# A nanobody interface with a Dactylosporangium response regulator

The target is a response regulator transcription factor from Dactylosporangium.

Target sequence: MNILTLPQRSASDLDHVTVLLVADGGRLMDLTRYLPQDWTVLRRTTPEPLVRDPDIVVLDDPGPRAVTAACLRHPASAIVVVLSPYSDHQEVVDVLEAGADACVRSNTTAVVAAHVEACRRRQAA

Starting nanobody, numbered sequentially along its chain: EVQLVESGGRLVRTGGSLRLSCAASGRNVSGFIMGWFRQAPGKEREVVAAINSRGTGTWHADFVKGRFTISRDNAKNTVYLQMNSLKPEDTAVYYCAALDPEASRRHGPLYWGQGTQVTVSS

Here is the predicted structure of the unmutated complex.
Amino acid sequence: MNILTLPQRSASDLDHVTVLLVADGGRLMDLTRYLPQDWTVLRRTTPEPLVRDPDIVVLDDPGPRAVTAACLRHPASAIVVVLSPYSDHQEVVDVLEAGADACVRSNTTAVVAAHVEACRRRQAA
Amino acid sequence: EVQLVESGGRLVRTGGSLRLSCAASGRNVSGFIMGWFRQAPGKEREVVAAINSRGTGTWHADFVKGRFTISRDNAKNTVYLQMNSLKPEDTAVYYCAALDPEASRRHGPLYWGQGTQVTVSS
Repeated sequence: MNILTLPQRSASDLDHVTVLLVADGGRLMDLTRYLPQDWTVLRRTTPEPLVRDPDIVVLDDPGPRAVTAACLRHPASAIVVVLSPYSDHQEVVDVLEAGADACVRSNTTAVVAAHVEACRRRQAA
Repeated sequence: EVQLVESGGRLVRTGGSLRLSCAASGRNVSGFIMGWFRQAPGKEREVVAAINSRGTGTWHADFVKGRFTISRDNAKNTVYLQMNSLKPEDTAVYYCAALDPEASRRHGPLYWGQGTQVTVSS
């Protein structure tokens, strides 16, 4: 009997996850170390188009206006903004209103990576 | 379903001004991120200007900084691009684009208009 209930789909690692890190500085340079080994992290100083769109774009301390442009450049990507832990709440509001899918106030790369993985799970859901 | 129709593209002289309009229909786009792209012959499509859903923040590419201004009128479901001090390098097809930020989690595409030709003569 084919009951219309399907087995719960297990997460498959067949999808190759690409993260585009847009940063001028090096505070997140070791992001790859904290992400799954089969993920690819590409680092750029500008959010330029890629041959294959990234799954996630991580913007290191962008202005909120640049966030809106990144959304249009990468419409299929989740946009994660990383701000200083000392950023005020208005900066968080501004980048979220500009189109960011998540905002992380942290200098700790492991924390940023945890949020990126959480963002991927929501994106895949 | 969102449909976008650009208008206002034409031939203008260097130093001239032009206003492009993008009328949206099918759905209200007041919650959408909106932008203008352009594509010159033989070049990749590039973002020219962007405006957030609330209209409180705009972004303009460096190559148009100070010359172009994006704006929106949510009552008319329309987005504009005011183009001043036009140069021959601005010659391109200009496209309006819309992004529903709620749909971005599903890898949704941009909605695109069909484009309007802007030609700037010497």

All structures and binding effects here are model predictions, and experiments might show something different.

## CDR2 and CDR3 at the edges of the site

Trial 1 applies T58K/P101V/H107E to the starting design, the first incumbent, or best design so far. The binder's Thr58, in CDR2, makes a backbone hydrogen bond to target Arg65. In CDR3, Pro101 has no stable contact and His107 grazes target Gln123. The variant scores far below the incumbent. It adopts a different pose, in which Lys58 has no regular partner, Val101 brushes target Arg43, and Glu107 forms a salt bridge with Arg43 and a hydrogen bond with target Thr32. These new polar contacts apparently cannot make up for leaving the original arrangement.

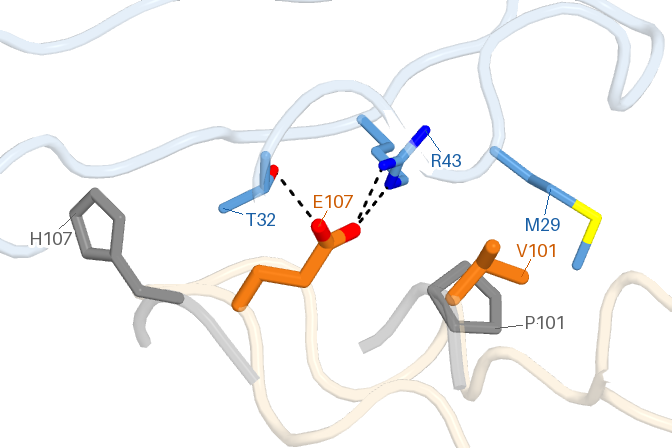
H107E and P101V near target Met29, Thr32 and Arg43, with the old binder laid onto the new pose, old side chains gray, new ones orange and target residues blue. Throughout, dashed lines are the polar contacts of just the one model drawn; a bond that most other predictions lack is treated as absent in the text.

Trial 2 makes T58R alone, again replacing the threonine whose backbone bonds to target Arg65. Predicted binding is essentially unchanged, and the incumbent stays. Arg58 only skims Arg65, which suggests that the hydrogen bond is dispensable here.

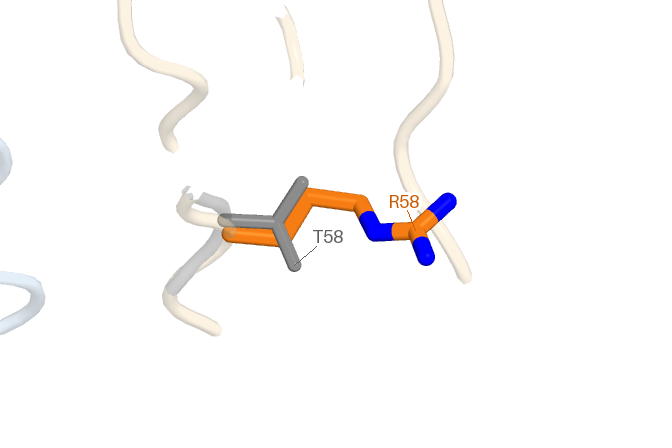
T58R, with no target residue close enough to be drawn.

Trial 3, T58D/L110V, changes the same threonine along with CDR3's Leu110, which rests against Pro75 in a target loop. Predicted binding is reduced. Asp58 keeps the backbone bond and adds a salt bridge to target Arg65, and Val110 still meets Pro75, but the pose shifts. The shorter valine may need the binder to move to reach the proline, though either edit could be responsible.

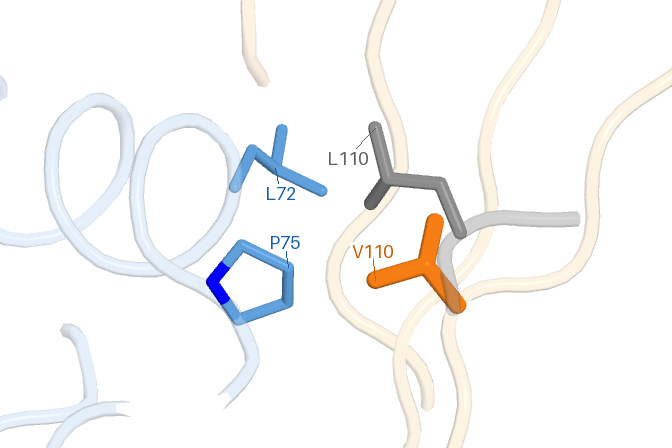
L110V beside target Leu72 and Pro75.

## The Cys71 and Leu72 patch and its surroundings

Trial 4 tests L99S. The binder's Leu99, in CDR3, lies against Cys71 on a target helix. The variant scores far below the incumbent, and no reliable pose is predicted. Serine is small and polar, so it probably cannot replace the nonpolar cover that leucine gives this part of the helix.

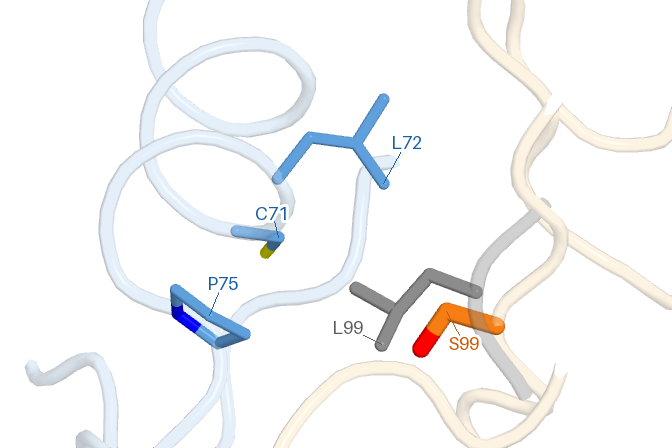
L99S with target Cys71, Leu72 and Pro75.

In trial 5, T58M/H107Y replaces the threonine bonded to target Arg65 and the histidine at the fringe of target Gln123. Predicted binding is greatly reduced, and the binder's placement becomes uncertain. Both new side chains are larger, but the modest contacts of the old ones do not explain so large a loss.

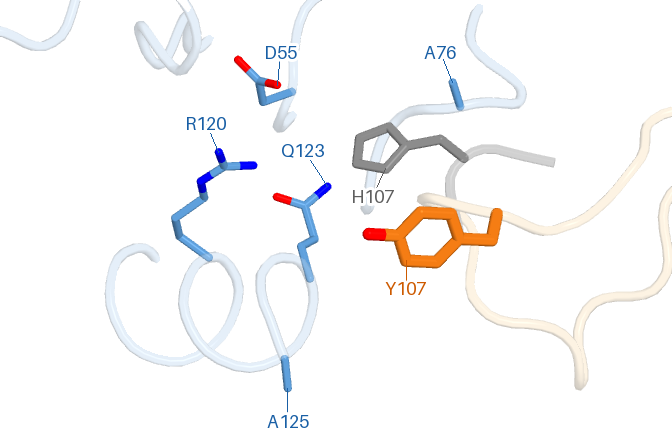
H107Y with target Asp55, Ala76, Arg120, Gln123 and Ala125.

Trial 6 combines I33H/G35V/T56K. In CDR1, Ile33 presses on target Cys71 and Leu72, and Gly35 just reaches Leu72; Thr56 in CDR2 has no lasting contact. This design scores far below the incumbent, with no dependable pose. A polar ring at 33 may suit the hydrophobic patch poorly, and valine may crowd the space glycine leaves, but the effects cannot be separated.

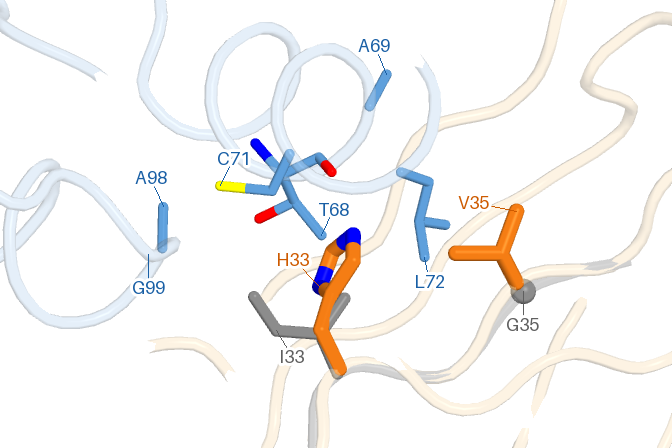
I33H and G35V laid onto the earlier design's pose, near target Thr68, Cys71, Leu72 and Ala98.

## CDR2, CDR1 and the target helices

Trial 7 introduces S53M at a CDR2 serine that has no consistent contact with the target. Predicted binding is improved, and the variant becomes the incumbent. Met53 lies against Glu97, in another helical stretch of the target, while the binder's Trp59 gains contact with target Ala66. Methionine's long, flexible side chain plausibly spans a gap that serine cannot, and even a charged residue such as glutamate offers methylene groups for packing.

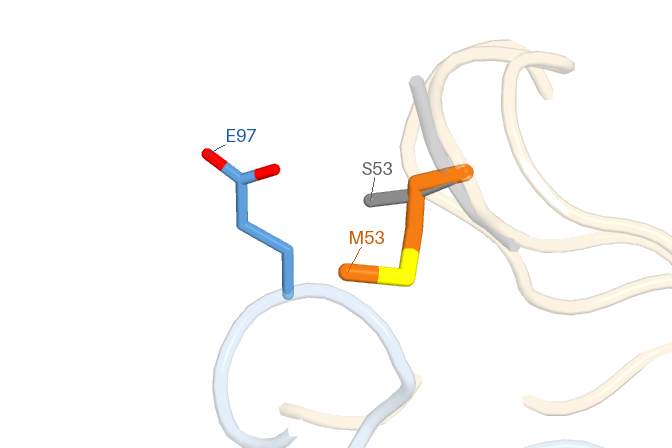
S53M beside target Glu97.

Trial 8 makes I51N/N52L/R105N at positions with only light contacts. Ile51 grazes target Thr68, and Asn52 is near target Thr68, Glu97 and Ala98. Arg105, in CDR3, skims target Pro75 through Ala78, Asp101 and Gln123. The result scores far below the incumbent and has no well-defined pose. Ile51 may support the shape of CDR2, or the light polar contacts may matter more than they appear to.

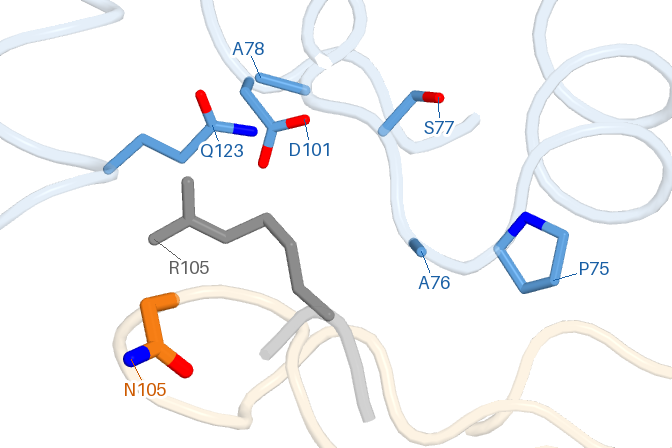
R105N laid onto the earlier design's pose, with target Pro75 through Ala78, Asp101 and Gln123.

Trial 9, I51R, changes only the isoleucine that grazes target Thr68. Predicted binding is sharply reduced. Arg51 touches Thr68 just as lightly, and the differences appear elsewhere. The binder's Asn52 gains a hydrogen bond to the backbone of target Glu97, but Arg54 loses its salt bridge to Glu97 and Leu99 loses its packing against target Pro75. This fits a structural role for Ile51 in positioning other binder residues.

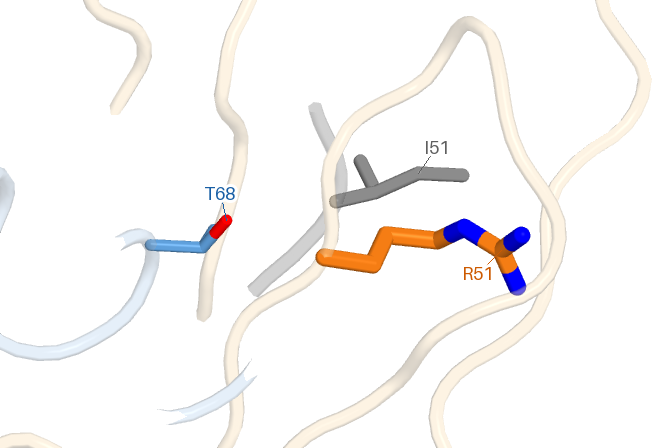
I51R beside target Thr68.

Trial 10 tests A50Q, where the binder's alanine sits against target Thr68 and Ala69. The variant scores far below the incumbent and cannot be placed with confidence. Where a methyl group already meets the helix, there is probably no room for a long, polar glutamine.

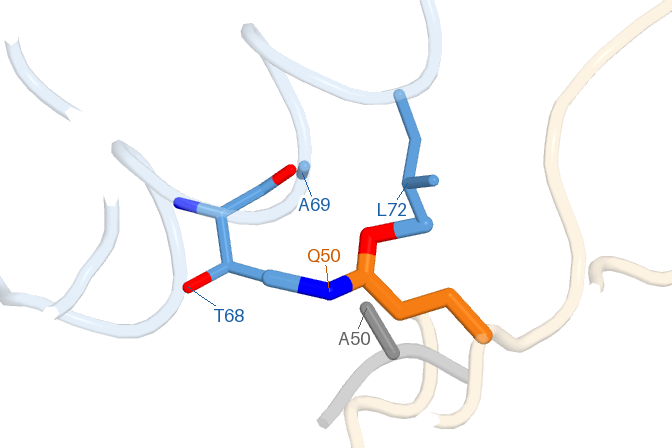
A50Q with target Thr68, Ala69 and Leu72.

Trial 11 makes I33Y in CDR1, where the incumbent's isoleucine contacts target Thr68, Cys71 and Leu72. A large reduction in predicted binding follows, with no settled pose. Like the histidine tried earlier, tyrosine brings a rigid ring and a polar group, and this site seems to prefer a compact aliphatic shape.

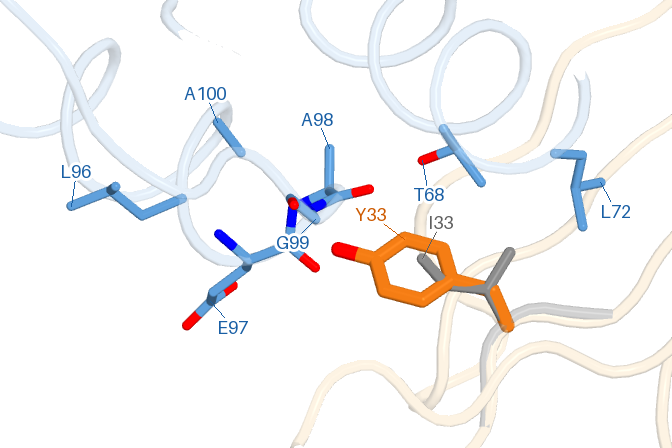
I33Y laid onto the earlier design's pose, near target Thr68, Leu72 and Leu96 through Ala100.

## Trp59 and the CDR3 residues facing the Pro75 loop

Trial 12 combines W59L/G108L/L110M. The binder's Trp59 spreads over target Arg65, Ala66, Ala69 and Arg73, Gly108 brushes target Pro75 and Ala76, and Leu110 leans on Pro75. Predicted binding is greatly reduced, and no trustworthy pose emerges. Leucine cannot cover as much helix as tryptophan does, a plausible cause, although the two CDR3 edits may also disturb the fit.

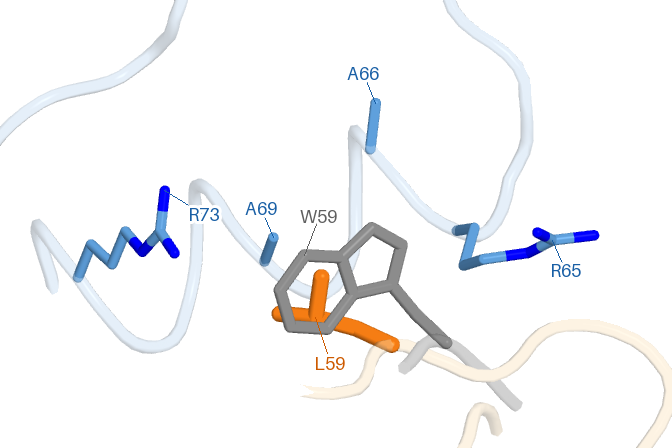
W59L with target Arg65, Ala66, Ala69 and Arg73.

Trial 13 is R105V alone. This CDR3 arginine makes glancing contacts along target Pro75 through Ala78 and with Asp101 and Gln123. The design scores far below the incumbent, its placement unresolved. Arginine's reach and its positive charge near Asp101 probably matter, and a short, branched valine supplies neither. A residue with only faint contacts can still be hard to replace.

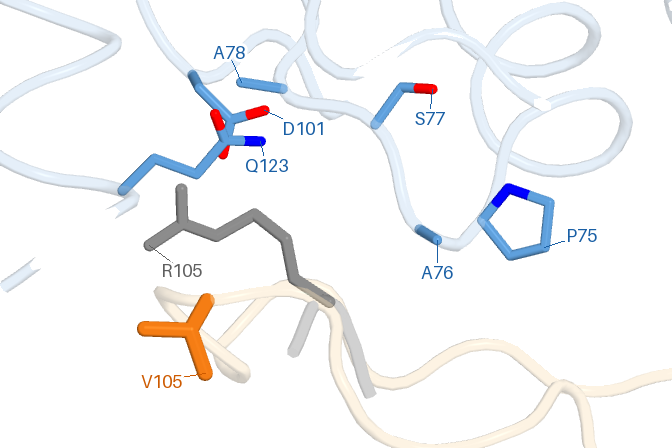
R105V laid onto the earlier design's pose, with target Pro75 through Ala78, Asp101 and Gln123.

Trial 14, G35A/S104R/R105T, changes that arginine together with Gly35, which just reaches target Leu72, and Ser104, which just reaches target Pro75. Predicted binding is strongly reduced, without a reliable pose. Losing Arg105 could be enough to explain this, and an arginine one position earlier does not compensate in this combination.

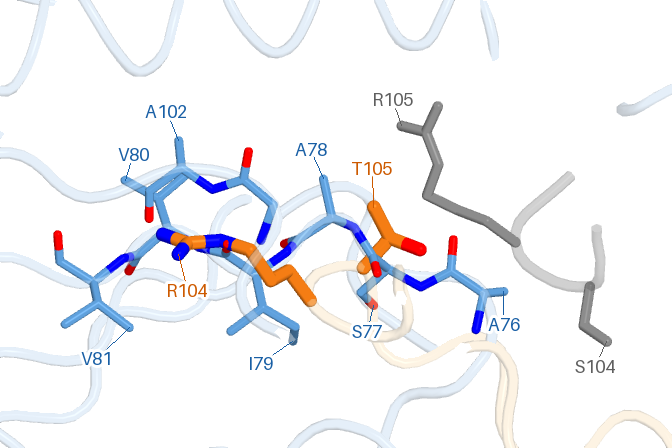
R105T and S104R laid onto the earlier design's pose, near target Ala76 through Val81, Asp101 and Ala102.

## The rim of the interface and neighboring contacts

Trial 15 applies G57A/T58R/E102R. Neither Gly57 in CDR2 nor Glu102 in CDR3 has a persistent contact, and Thr58 now only brushes target Arg65. The variant scores above the incumbent, and all three edits are carried forward. Ala57 nestles against target Pro64, Arg58 makes a backbone hydrogen bond to Arg65, and Arg102 finds no regular partner. The binder's Asn52 also gains packing with target Ala98, while Trp59 loses it with target Ala66. The new methyl group may fill a small gap and stiffen CDR2. T58R alone was neutral in the starting design, which points toward the other edits or their combination without isolating a cause.

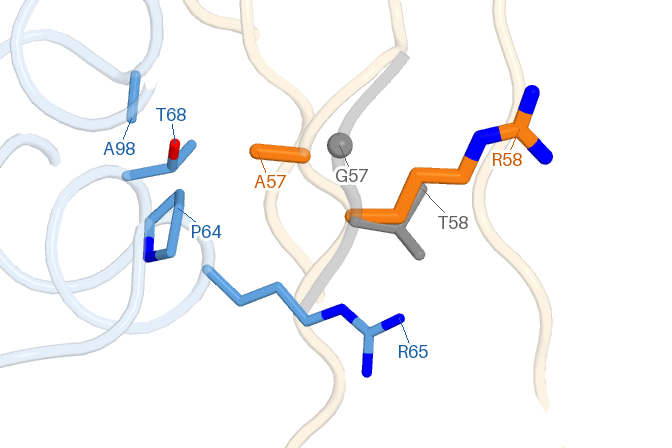
G57A and T58R with target Pro64, Arg65, Thr68 and Ala98.

Trial 16 makes I33R/R54E. The binder's Ile33 sits on target Cys71 and Leu72, while Arg54 lies along target Glu97 and forms a salt bridge with it. Predicted binding is heavily reduced, leaving the pose undetermined. Either edit could account for this, since one brings a charge to a hydrophobic patch and the other sets an acid opposite an acid.

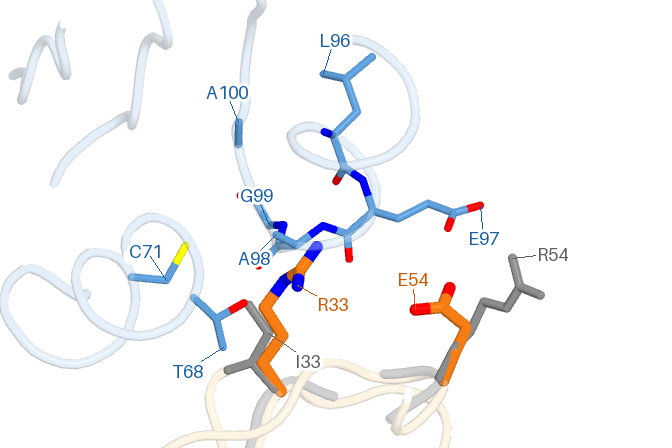
I33R and R54E laid onto the earlier design's pose, near target Thr68, Cys71 and Leu96 through Ala100.

Trial 17 tests T56S at a CDR2 threonine that now lightly touches target Glu97. The variant scores about level with the incumbent and is not adopted. Ser56 has no stable contact, while the binder's Arg105 gains a hydrogen bond to the backbone of target Gly99. Threonine's extra methyl group seems to contribute little.

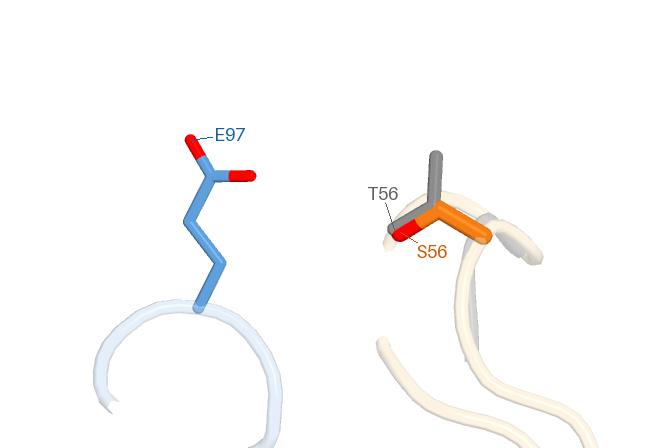
T56S near target Glu97.

Trial 18, P101V/P109T, replaces two CDR3 prolines, neither in sustained contact with the target. Predicted binding is improved, and both edits are kept. Val101 still has no regular partner and Thr109 only grazes target Pro75, so direct contacts do not explain the gain. Removing proline's backbone constraints may let CDR3 settle more favorably. P101V also appeared in trial 1, a reminder that a combination's result is no verdict on each member.

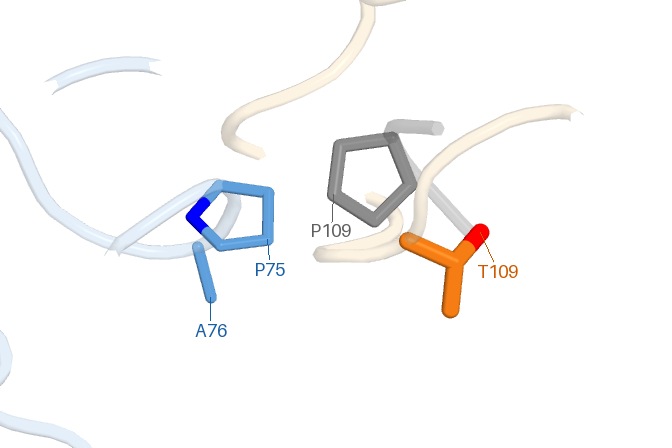
P109T beside target Pro75 and Ala76.

## The whole interface

The best design is that of trial 18. It carries S53M/G57A/T58R/P101V/E102R/P109T, scores far above the start and has a confidently predicted interface.

Final sequence: EVQLVESGGRLVRTGGSLRLSCAASGRNVSGFIMGWFRQAPGKEREVVAAINMRGTARWHADFVKGRFTISRDNAKNTVYLQMNSLKPEDTAVYYCAALDVRASRRHGTLYWGQGTQVTVSS

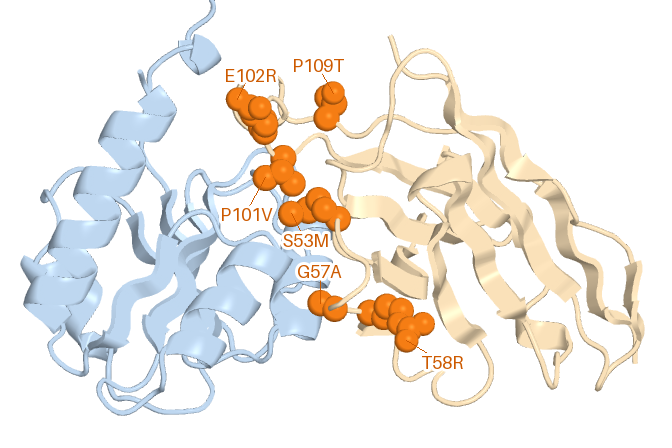
The whole final complex, with the target pale blue, the binder pale orange and side chains that differ from the start as orange spheres.

The predictions favor a binder that covers the target from Pro64 to Pro75 with closely fitting nonpolar side chains. Aliphatic Ile33 meets target Cys71 and Leu72, Leu99 meets Cys71 and Pro75, and Leu110 meets Pro75. Framework Phe37 and Val47 rest on target Leu72 and Arg73, respectively, and the broad ring of Trp59 spans target Arg65 and Ala69. Small side chains suit the close approaches, with Ala50 against target Thr68 and Leu72, and Ala57 against target Pro64.

Around this core, the predictions favor long, positive side chains facing the target's acids, with Arg54 paired to Glu97 and Arg105 paired to Asp101 while lying against Ser77. The binder's Asn52 adds a hydrogen bond to the backbone of Glu97. Isoleucine is favored at 51, probably for structural support, and methionine at 53, although its packing is not among the main contacts of the final model.

The changes to avoid are rings or charges at binder position 33, bulk at 50, arginine at 51, a small polar residue at 99 and a short side chain at 105. Replacing Trp59 or reversing the charge of Arg54 also looks unfavorable, though both were tried only alongside other edits. The predicted gains come from keeping the core intact and editing positions that previously made little or no contact.